# A nanobody against a Halobacillus DUF2007 protein

A tyrosine, the second of an adjacent pair on a helix, is the most distinctive residue of the surface considered here. The target was a DUF2007 domain-containing protein from Halobacillus, possibly just one domain of it, and the binder was a nanobody. All structures and binding effects described here were computed, not measured.

Target sequence: MPIGNWFDQTQWELLFSTDDLNDYYGRLGTLKNEGIEVKTKTLSSGSAHGGGASIACIYQVFVRKPILHQASEALEM

Starting nanobody: QVQLQESGGGLVQAGGSLRLSCAASGRTFSINSMGWYRQAPGKERELVATIQSSGSTLYADSVRGRFTIARDNAKNTVYLQMNSLNPEDTAVYYCNAEAKTGDDGFNYAYWGQGTQVTVSS

Predicted structure:
């Protein structure tokens, strides 16, 4: 068997998305307190340069697949 | 890997000021955001302030008007100026960064080891 298939069990899954920066950082703090590893992605409304002050953003947080239920429980989702 | 080096913590009298610094170093990376969290004994870690690469800032209500976050993008360094300190600001302060360290389009969270700030009455 290819060794790579055994290690692919640690895929990243989307835990949540939010456009609220307070919600985003609040939940990141909770996940850190639980020792949960995360990675994130910031999606913007494109590459617009119109003043920069009003760009809408979506903040996405991902966790390892095996801990998805643990992470959801920590956030009371 | 991104490494975060904190400095500037210590003991200060109520009403005093401190300035925290945190420098990011490591292999190829771009930093989306940097910031500070704090944790007092028996409390959960809470956001203090963050700053995006765009310059956009966010402050906890408890520190608004007293603390100022600033960023030097050329040095990958974030600063927290803490004025009008009171004993309830006593905590371990942790530097945080969200940075891309590869080409997969994701930011990864990096944390410093923390620096103690103690405000005596």
């Amino acid at each position: 068997m290819p060794i790579g298939n055994w290690f692919d069990q640690t895929q990243w899954e989307l835990l949540f998305s939010t456009d609220d920066l307070n919600d985003y950082y609040g939940r990141l703090g909770t996940l850190k307190n639980e020792g949960i590893e995360v990675k994130t992605k910031t999606l913007s409304s494109g590459s617009a340069h119109g003043g920069g002050a009003s760009i809408a953003c979506i903040y996405q947080v991902f966790v390892r697949k095996p801990i998805l239920h643990q992470a959801s429980e920590a956030l009371e989702m | 890997q991104v490494q975060l080096q904190e400095s500037g913590g210590g003991l200060v009298q109520a009403g005093g000021s401190l300035r925290l610094s945190c420098a990011a170093s490591g292999r190829t990376f771009s930093i989306n955001s940097m910031g500070w969290y704090r944790q007092a004994p028996g409390k959960e870690r809470e956001l203090v302030a963050t700053i995006q690469s765009s310059g956009s800032t966010l402050y906890a209500d408890s520190v608004r008007g007293r603390f100022t976050i600033a960023r030097d993008n050329a040095k990958n360094t974030v600063y927290l100026q803490m004025n009008s300190l009171n004993p309830e600001d006593t905590a371990v302060y942790y530097c945080n960064a969200e940075a891309k360290t590869g080409d997969d389009g994701f930011n990864y969270a990096y944390w410093g080891q923390g620096t103690q700030v103690t405000v005596s009455s």

Residues are numbered sequentially along each chain, not by an antibody scheme. Each step mutated the reference, meaning the best nanobody so far, and was compared with it. The starting design had no reliably modelled position on the target, so its residues had no known contacts.

## CDR3 and the other binding loops

The first step made Gly105→Asp and Phe106→Asp in CDR3. The variant was predicted to bind worse, and its placement remained uncertain. Trading a flexible residue and an aromatic ring for acids may have cost hydrophobic surface.

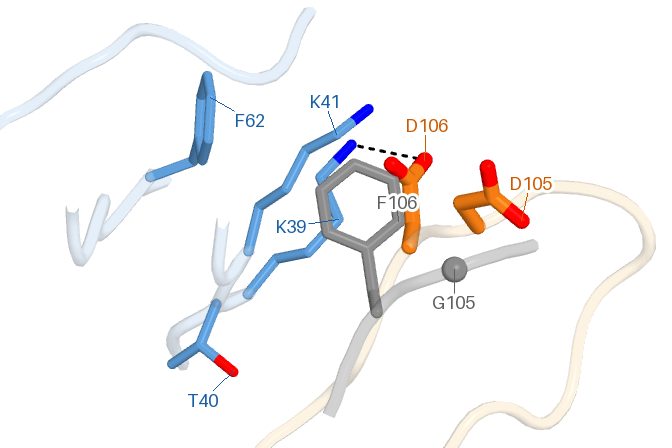
Gly105→Asp and Phe106→Asp near target Lys39, Thr40, Lys41 and Phe62, with old side chains gray, new ones orange and target residues blue. Each close-up shows one of several predicted models, with close polar atoms joined by dashes; the text follows the consensus of the predictions, so the two can differ.

Ser33→Gly in CDR1 was then combined with Asp104→Glu, Phe106→Ile and Asn107→Glu in CDR3. This set came out behind in the prediction. No dependable binding mode emerged to explain why.

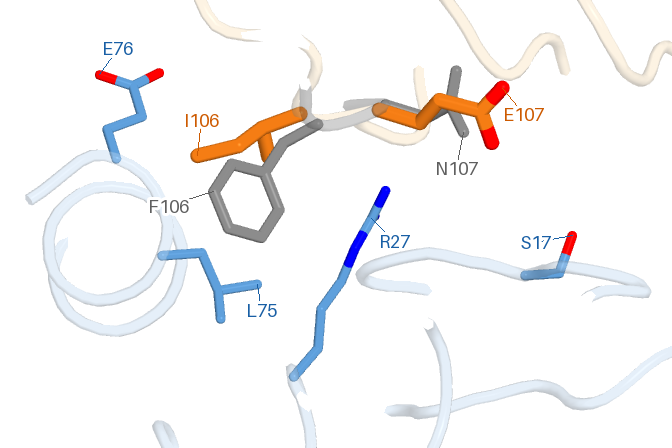
Phe106→Ile and Asn107→Glu with target Ser17, Arg27, Leu75 and Glu76, the old binder overlaid on the new pose.

Next came Leu58→Ile in CDR2, with Glu98→Lys, Gly105→Leu and Phe106→Met in CDR3. Together they were predicted to weaken binding. The complex was still poorly defined, so the charge reversal could not be separated from the hydrophobic changes.

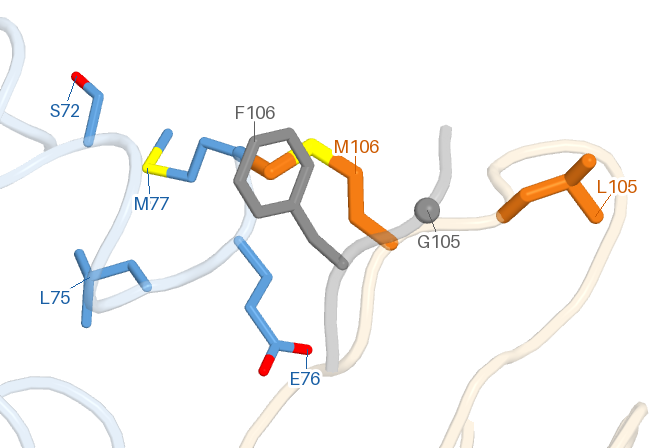
Gly105→Leu and Phe106→Met with target Ser72, Leu75, Glu76 and Met77, the old binder overlaid on the new pose.

Another step paired Thr50→Val and Leu58→Glu in CDR2 with Gly105→Trp and Asn107→Arg in CDR3. The combination was predicted to be deleterious, and again gave no trustworthy contacts to interpret.

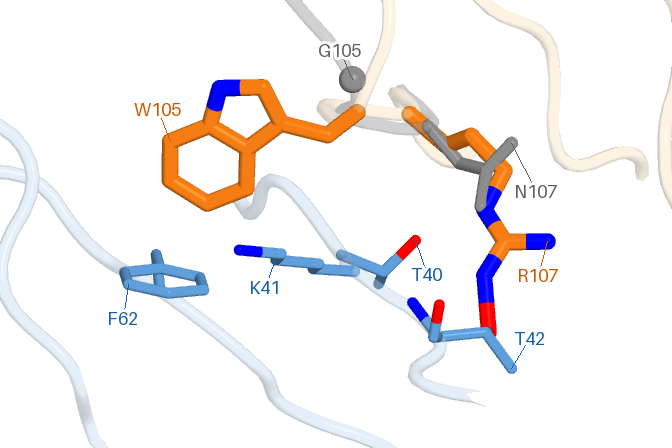
Gly105→Trp and Asn107→Arg near target Thr40, Lys41, Thr42 and Phe62.

Phe106→Ala was tried alone, cutting the ring back to a methyl group. It was predicted to bind worse. Although neither version had a settled pose, this isolated mutation suggested that the large side chain was useful.

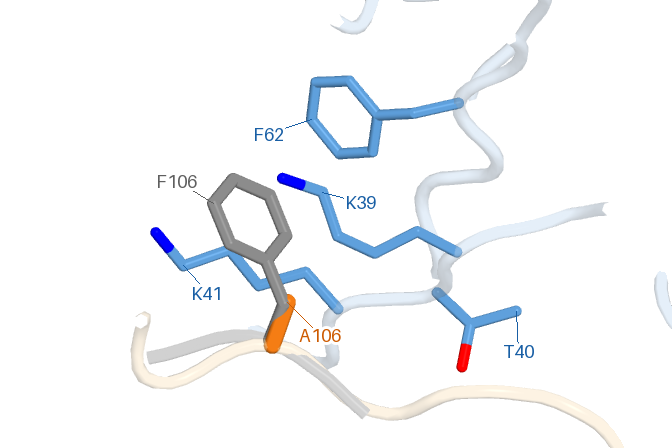
Phe106→Ala near target Lys39, Thr40, Lys41 and Phe62.

Phe106→Gln and Asn107→Ile made the first position polar and the second hydrophobic. The pair came out behind in the prediction, with its placement unresolved. Losing the ring was again a possible cause.

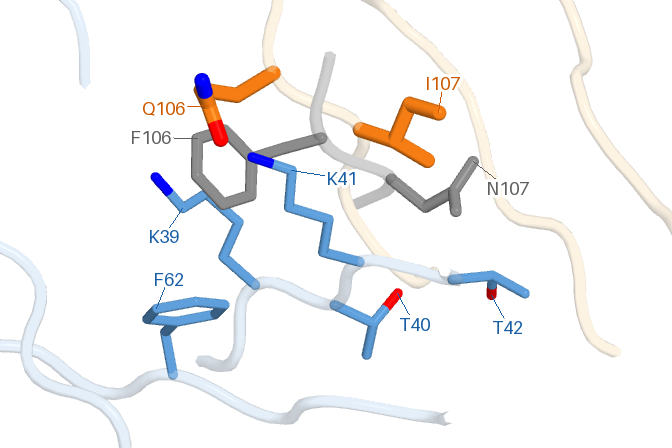
Phe106→Gln and Asn107→Ile near target Lys39, Thr40, Lys41, Thr42 and Phe62.

Tyr108→Glu put an acid in place of another CDR3 aromatic. It was predicted to strengthen binding and was carried forward as the reference. The nanobody now had a defined pose, in which Glu108 lay against target Lys39 and formed a salt bridge with it. That charge pairing plausibly helped fix CDR3 beside the target's strand.

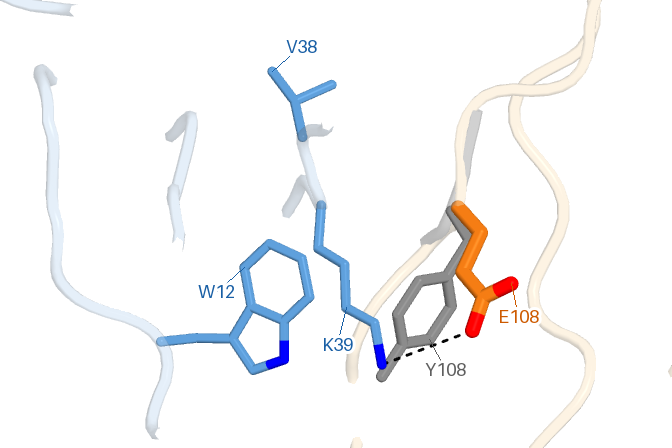
Tyr108→Glu with target Trp12, Val38 and Lys39.

## The helix tyrosines and the strand edge

Glu98→Tyr changed a CDR3 residue that hydrogen-bonded to target Tyr24 and Tyr25 and rested against Tyr24. The variant was predicted to bind far worse, and the defined pose was lost. A carboxylate can accept hydrogen bonds from neighbouring tyrosine hydroxyls, whereas a bulky ring probably could neither reproduce that geometry nor fit the space.

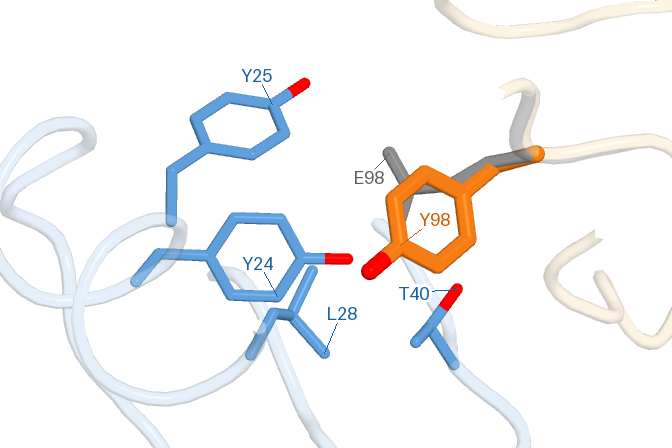
Glu98→Tyr with target Tyr24, Tyr25, Leu28 and Thr40, the variant overlaid on the earlier pose.

Asn32→Arg in CDR1 was tested with Asn107→Arg. Asn32 had only grazed target Thr42, while Asn107 made a main-chain hydrogen bond with the backbone of target Thr40. The pair was predicted to be strongly deleterious and left no reliable pose. Long cationic side chains may have suited a strand bearing Lys39 and Lys41 poorly, though neither arginine was tested alone.

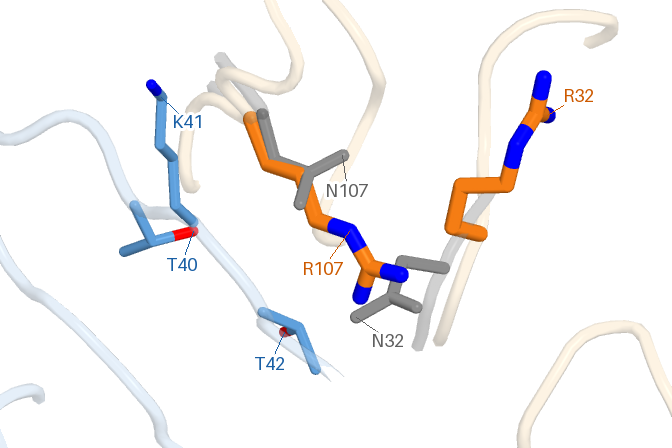
Asn32→Arg and Asn107→Arg near target Thr40, Lys41 and Thr42.

The following step combined Gln52→Met and Ser56→Ile in CDR2 with Asn107→Tyr and Glu108→Asp. Gln52 had hydrogen-bonded to target Tyr25, Ser56 had no lasting contact, Asn107 paired with the target Thr40 backbone, and Glu108 engaged target Lys39. The variant came out ahead in the prediction and became the reference, with all four mutations.

Met52 gave up the hydrogen bond and settled against target Leu21, which Ile56 also brushed. Tyr107 kept the backbone bond and added side-chain packing on Thr40, while Asp108 preserved the salt bridge. Elsewhere, nanobody Asn32 gained a hydrogen bond to target Thr42, and Glu98 gained packing on target Tyr25. Added nonpolar contact may have driven the gain, but no single mutation could be credited.

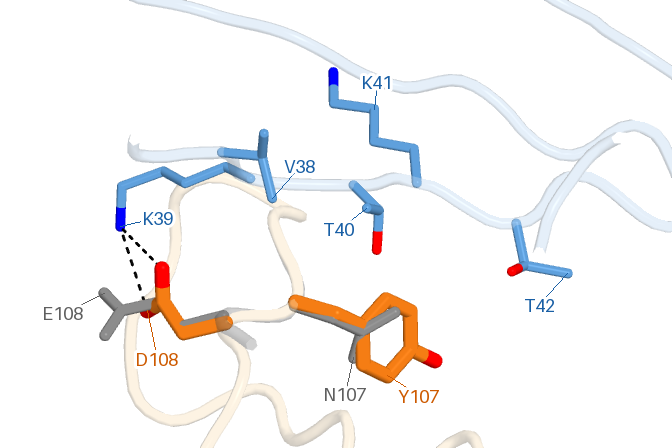
Asn107→Tyr and Glu108→Asp with target Val38, Lys39, Thr40, Lys41 and Thr42.

Asn96→Pro and Tyr107→Thr altered a residue at the base of CDR3 with no consistent target contact, and the tyrosine that bonded to and covered target Thr40. They were predicted to weaken binding greatly, and the nanobody could no longer be placed with confidence. Proline lacks a backbone NH and may have distorted the loop's base, while threonine offered less packing surface.

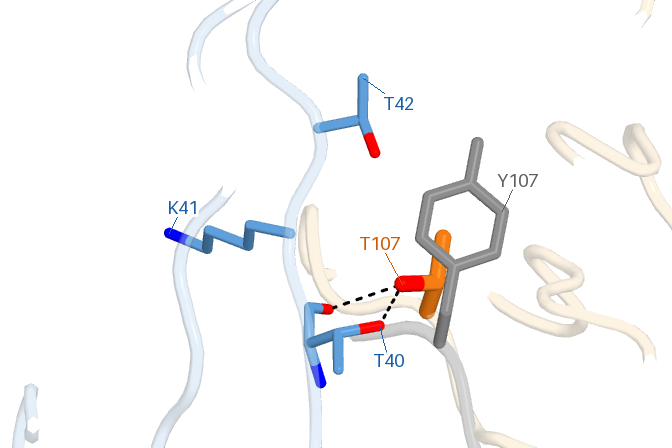
Tyr107→Thr near target Thr40, Lys41 and Thr42.

## Packing across the helix and sheet

Leu58→Met and Phe106→Val touched both sides of the site. Leu58 had lain against target Leu21, Asn22 and Tyr25 on the helix, and Phe106 against target Trp12, Lys39, Lys41 and Phe62 on the sheet. The variant was predicted to bind much worse and had no stable placement. Valine was probably too small to span the aromatic rings and lysine stems, consistent with the earlier alanine result, although Met58 may have contributed.

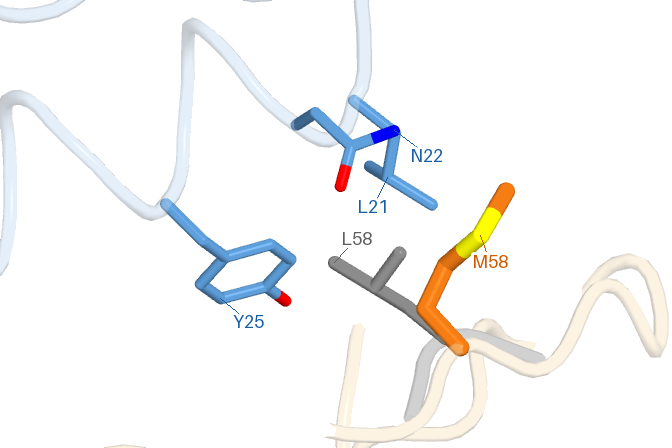
Leu58→Met with target Leu21, Asn22 and Tyr25, the variant overlaid on the earlier pose.

Thr50→Tyr, Glu98→Asp, Gly105→Ser and Tyr107→Thr were then made together. Thr50 had hydrogen-bonded to and packed against target Tyr25, and Glu98 did both with Tyr24 and Tyr25. Gly105 skimmed target Thr40 and Lys41, and Tyr107 held Thr40. This design came out far behind in the prediction, without a dependable pose. Tyr50 may have crowded the helix, or Asp98 may have been too short to reach the hydroxyls, but the causes could not be separated.

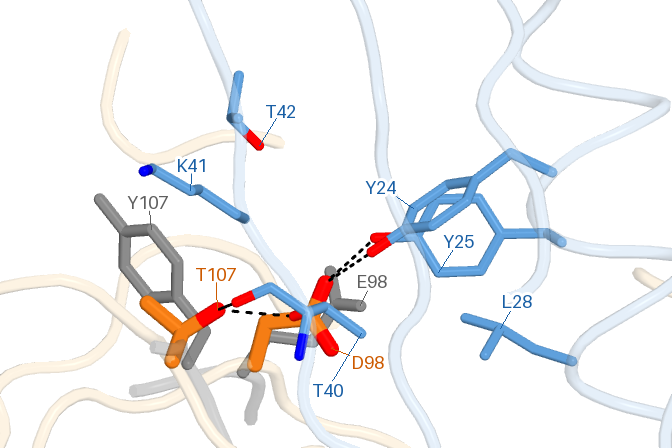
Glu98→Asp and Tyr107→Thr near target Tyr24, Tyr25, Leu28, Thr40, Lys41 and Thr42.

Phe29→Leu in CDR1 and Ala109→Leu in CDR3 changed residues that had no persistent contact with the target. The pair was predicted to be strongly beneficial, and both passed into the new reference. Leu109 reached target Leu28 and Val38, a hydrophobic patch between helix and strand, while Leu29 stayed out of contact. Nanobody Ser33 also gained packing on target Tyr25, and Met52 on target Tyr59. Covering the patch was the likeliest explanation, though Leu29 could have helped indirectly by reshaping CDR1.

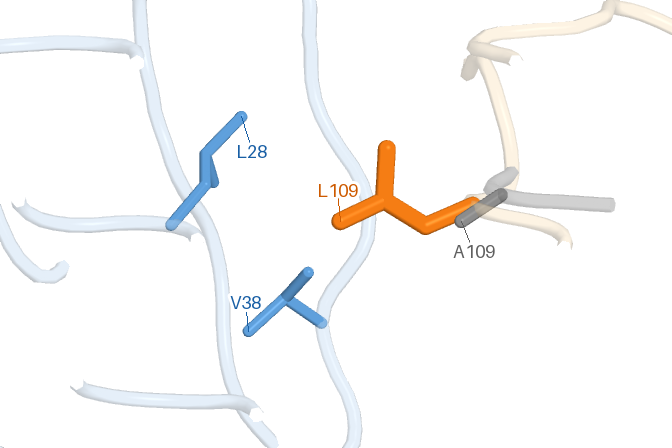
Ala109→Leu with target Leu28 and Val38.

The next step made Leu58→Lys, Tyr59→Leu, Asp104→Pro and Leu109→Ile. Nanobody Leu58 had covered target Leu21 and Tyr25, and nanobody Tyr59 had lightly touched target Asn22. Asp104 formed a salt bridge with target Lys39, and Leu109 sat on target Leu28 and Val38. These mutations were predicted to weaken binding sharply.

Lys58 met only Asn22, Leu59 and Pro104 made no steady contact, and Ile109 lay on Val38 and Thr40, leaving Leu28. Nanobody Tyr37 gained packing on target Tyr25, but Ser33 lost its own, and Met52 came away from target Leu21 and Tyr59. The combined loss of helix packing and a salt bridge probably explained the decline.

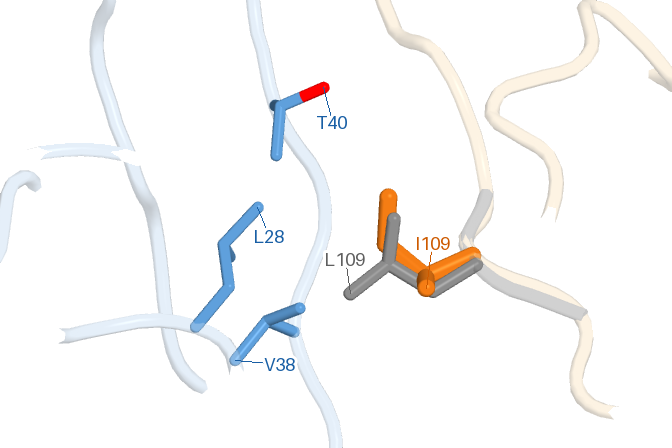
Leu109→Ile with target Leu28, Val38 and Thr40.

Asn32→His replaced the CDR1 residue that hydrogen-bonded to target Thr42. It was predicted to be neutral, so the reference kept Asn32. Histidine retained the bond and added packing on Thr42, suggesting that extra contact here was worth little.

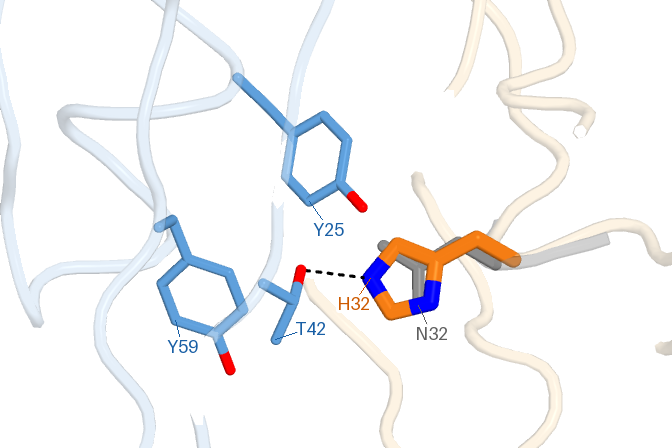
Asn32→His with target Tyr25, Thr42 and Tyr59.

## The whole interface

The best design overall carried Phe29→Leu, Gln52→Met, Ser56→Ile, Asn107→Tyr, Tyr108→Asp (by way of Glu) and Ala109→Leu. It was predicted to bind far better than the start, with a confidently modelled interface.

Final nanobody: QVQLQESGGGLVQAGGSLRLSCAASGRTLSINSMGWYRQAPGKERELVATIMSSGITLYADSVRGRFTIARDNAKNTVYLQMNSLNPEDTAVYYCNAEAKTGDDGFYDLYWGQGTQVTVSS

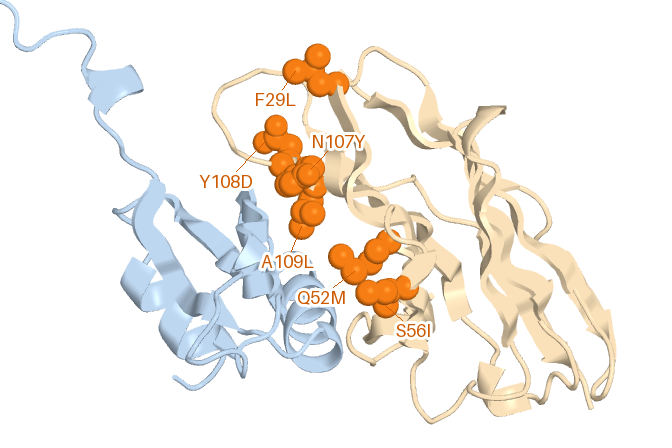
The final complex, with the target pale blue, the nanobody pale orange and side chains that differ from the start as orange spheres.

On the helix, the predictions favored surrounding target Tyr25. Nanobody Glu98 hydrogen-bonded to it and to target Tyr24 and Thr40, while Ser33, Leu47, Thr50 and Leu58 packed around the ring. Met52 and Leu58 gave target Leu21 nonpolar partners, and Leu109 covered target Leu28 and Val38. Framework residues Tyr37, Glu44, Arg45 and Trp111 extended the contact along the helix, though Arg45 sat near the like charge of target Lys32, and none of them was varied.

On the sheet, the predictions favored acids at nanobody positions 104 and 108 for target Lys39, and phenylalanine at 106 against target Trp12, Phe62 and the lysine stems. Position 107 supplied backbone pairing with target Thr40, and position 32 suited a modest hydrogen-bonding side chain, Asn or His, facing target Thr42.

The clearest changes to avoid, by these predictions, were a bulky ring in place of Glu98 and loss of the Phe106 ring. Arginine at 32 or 107, threonine at 107, a charge at 58 and proline at 96 or 104 also appeared only in designs predicted to bind worse, but always alongside other mutations.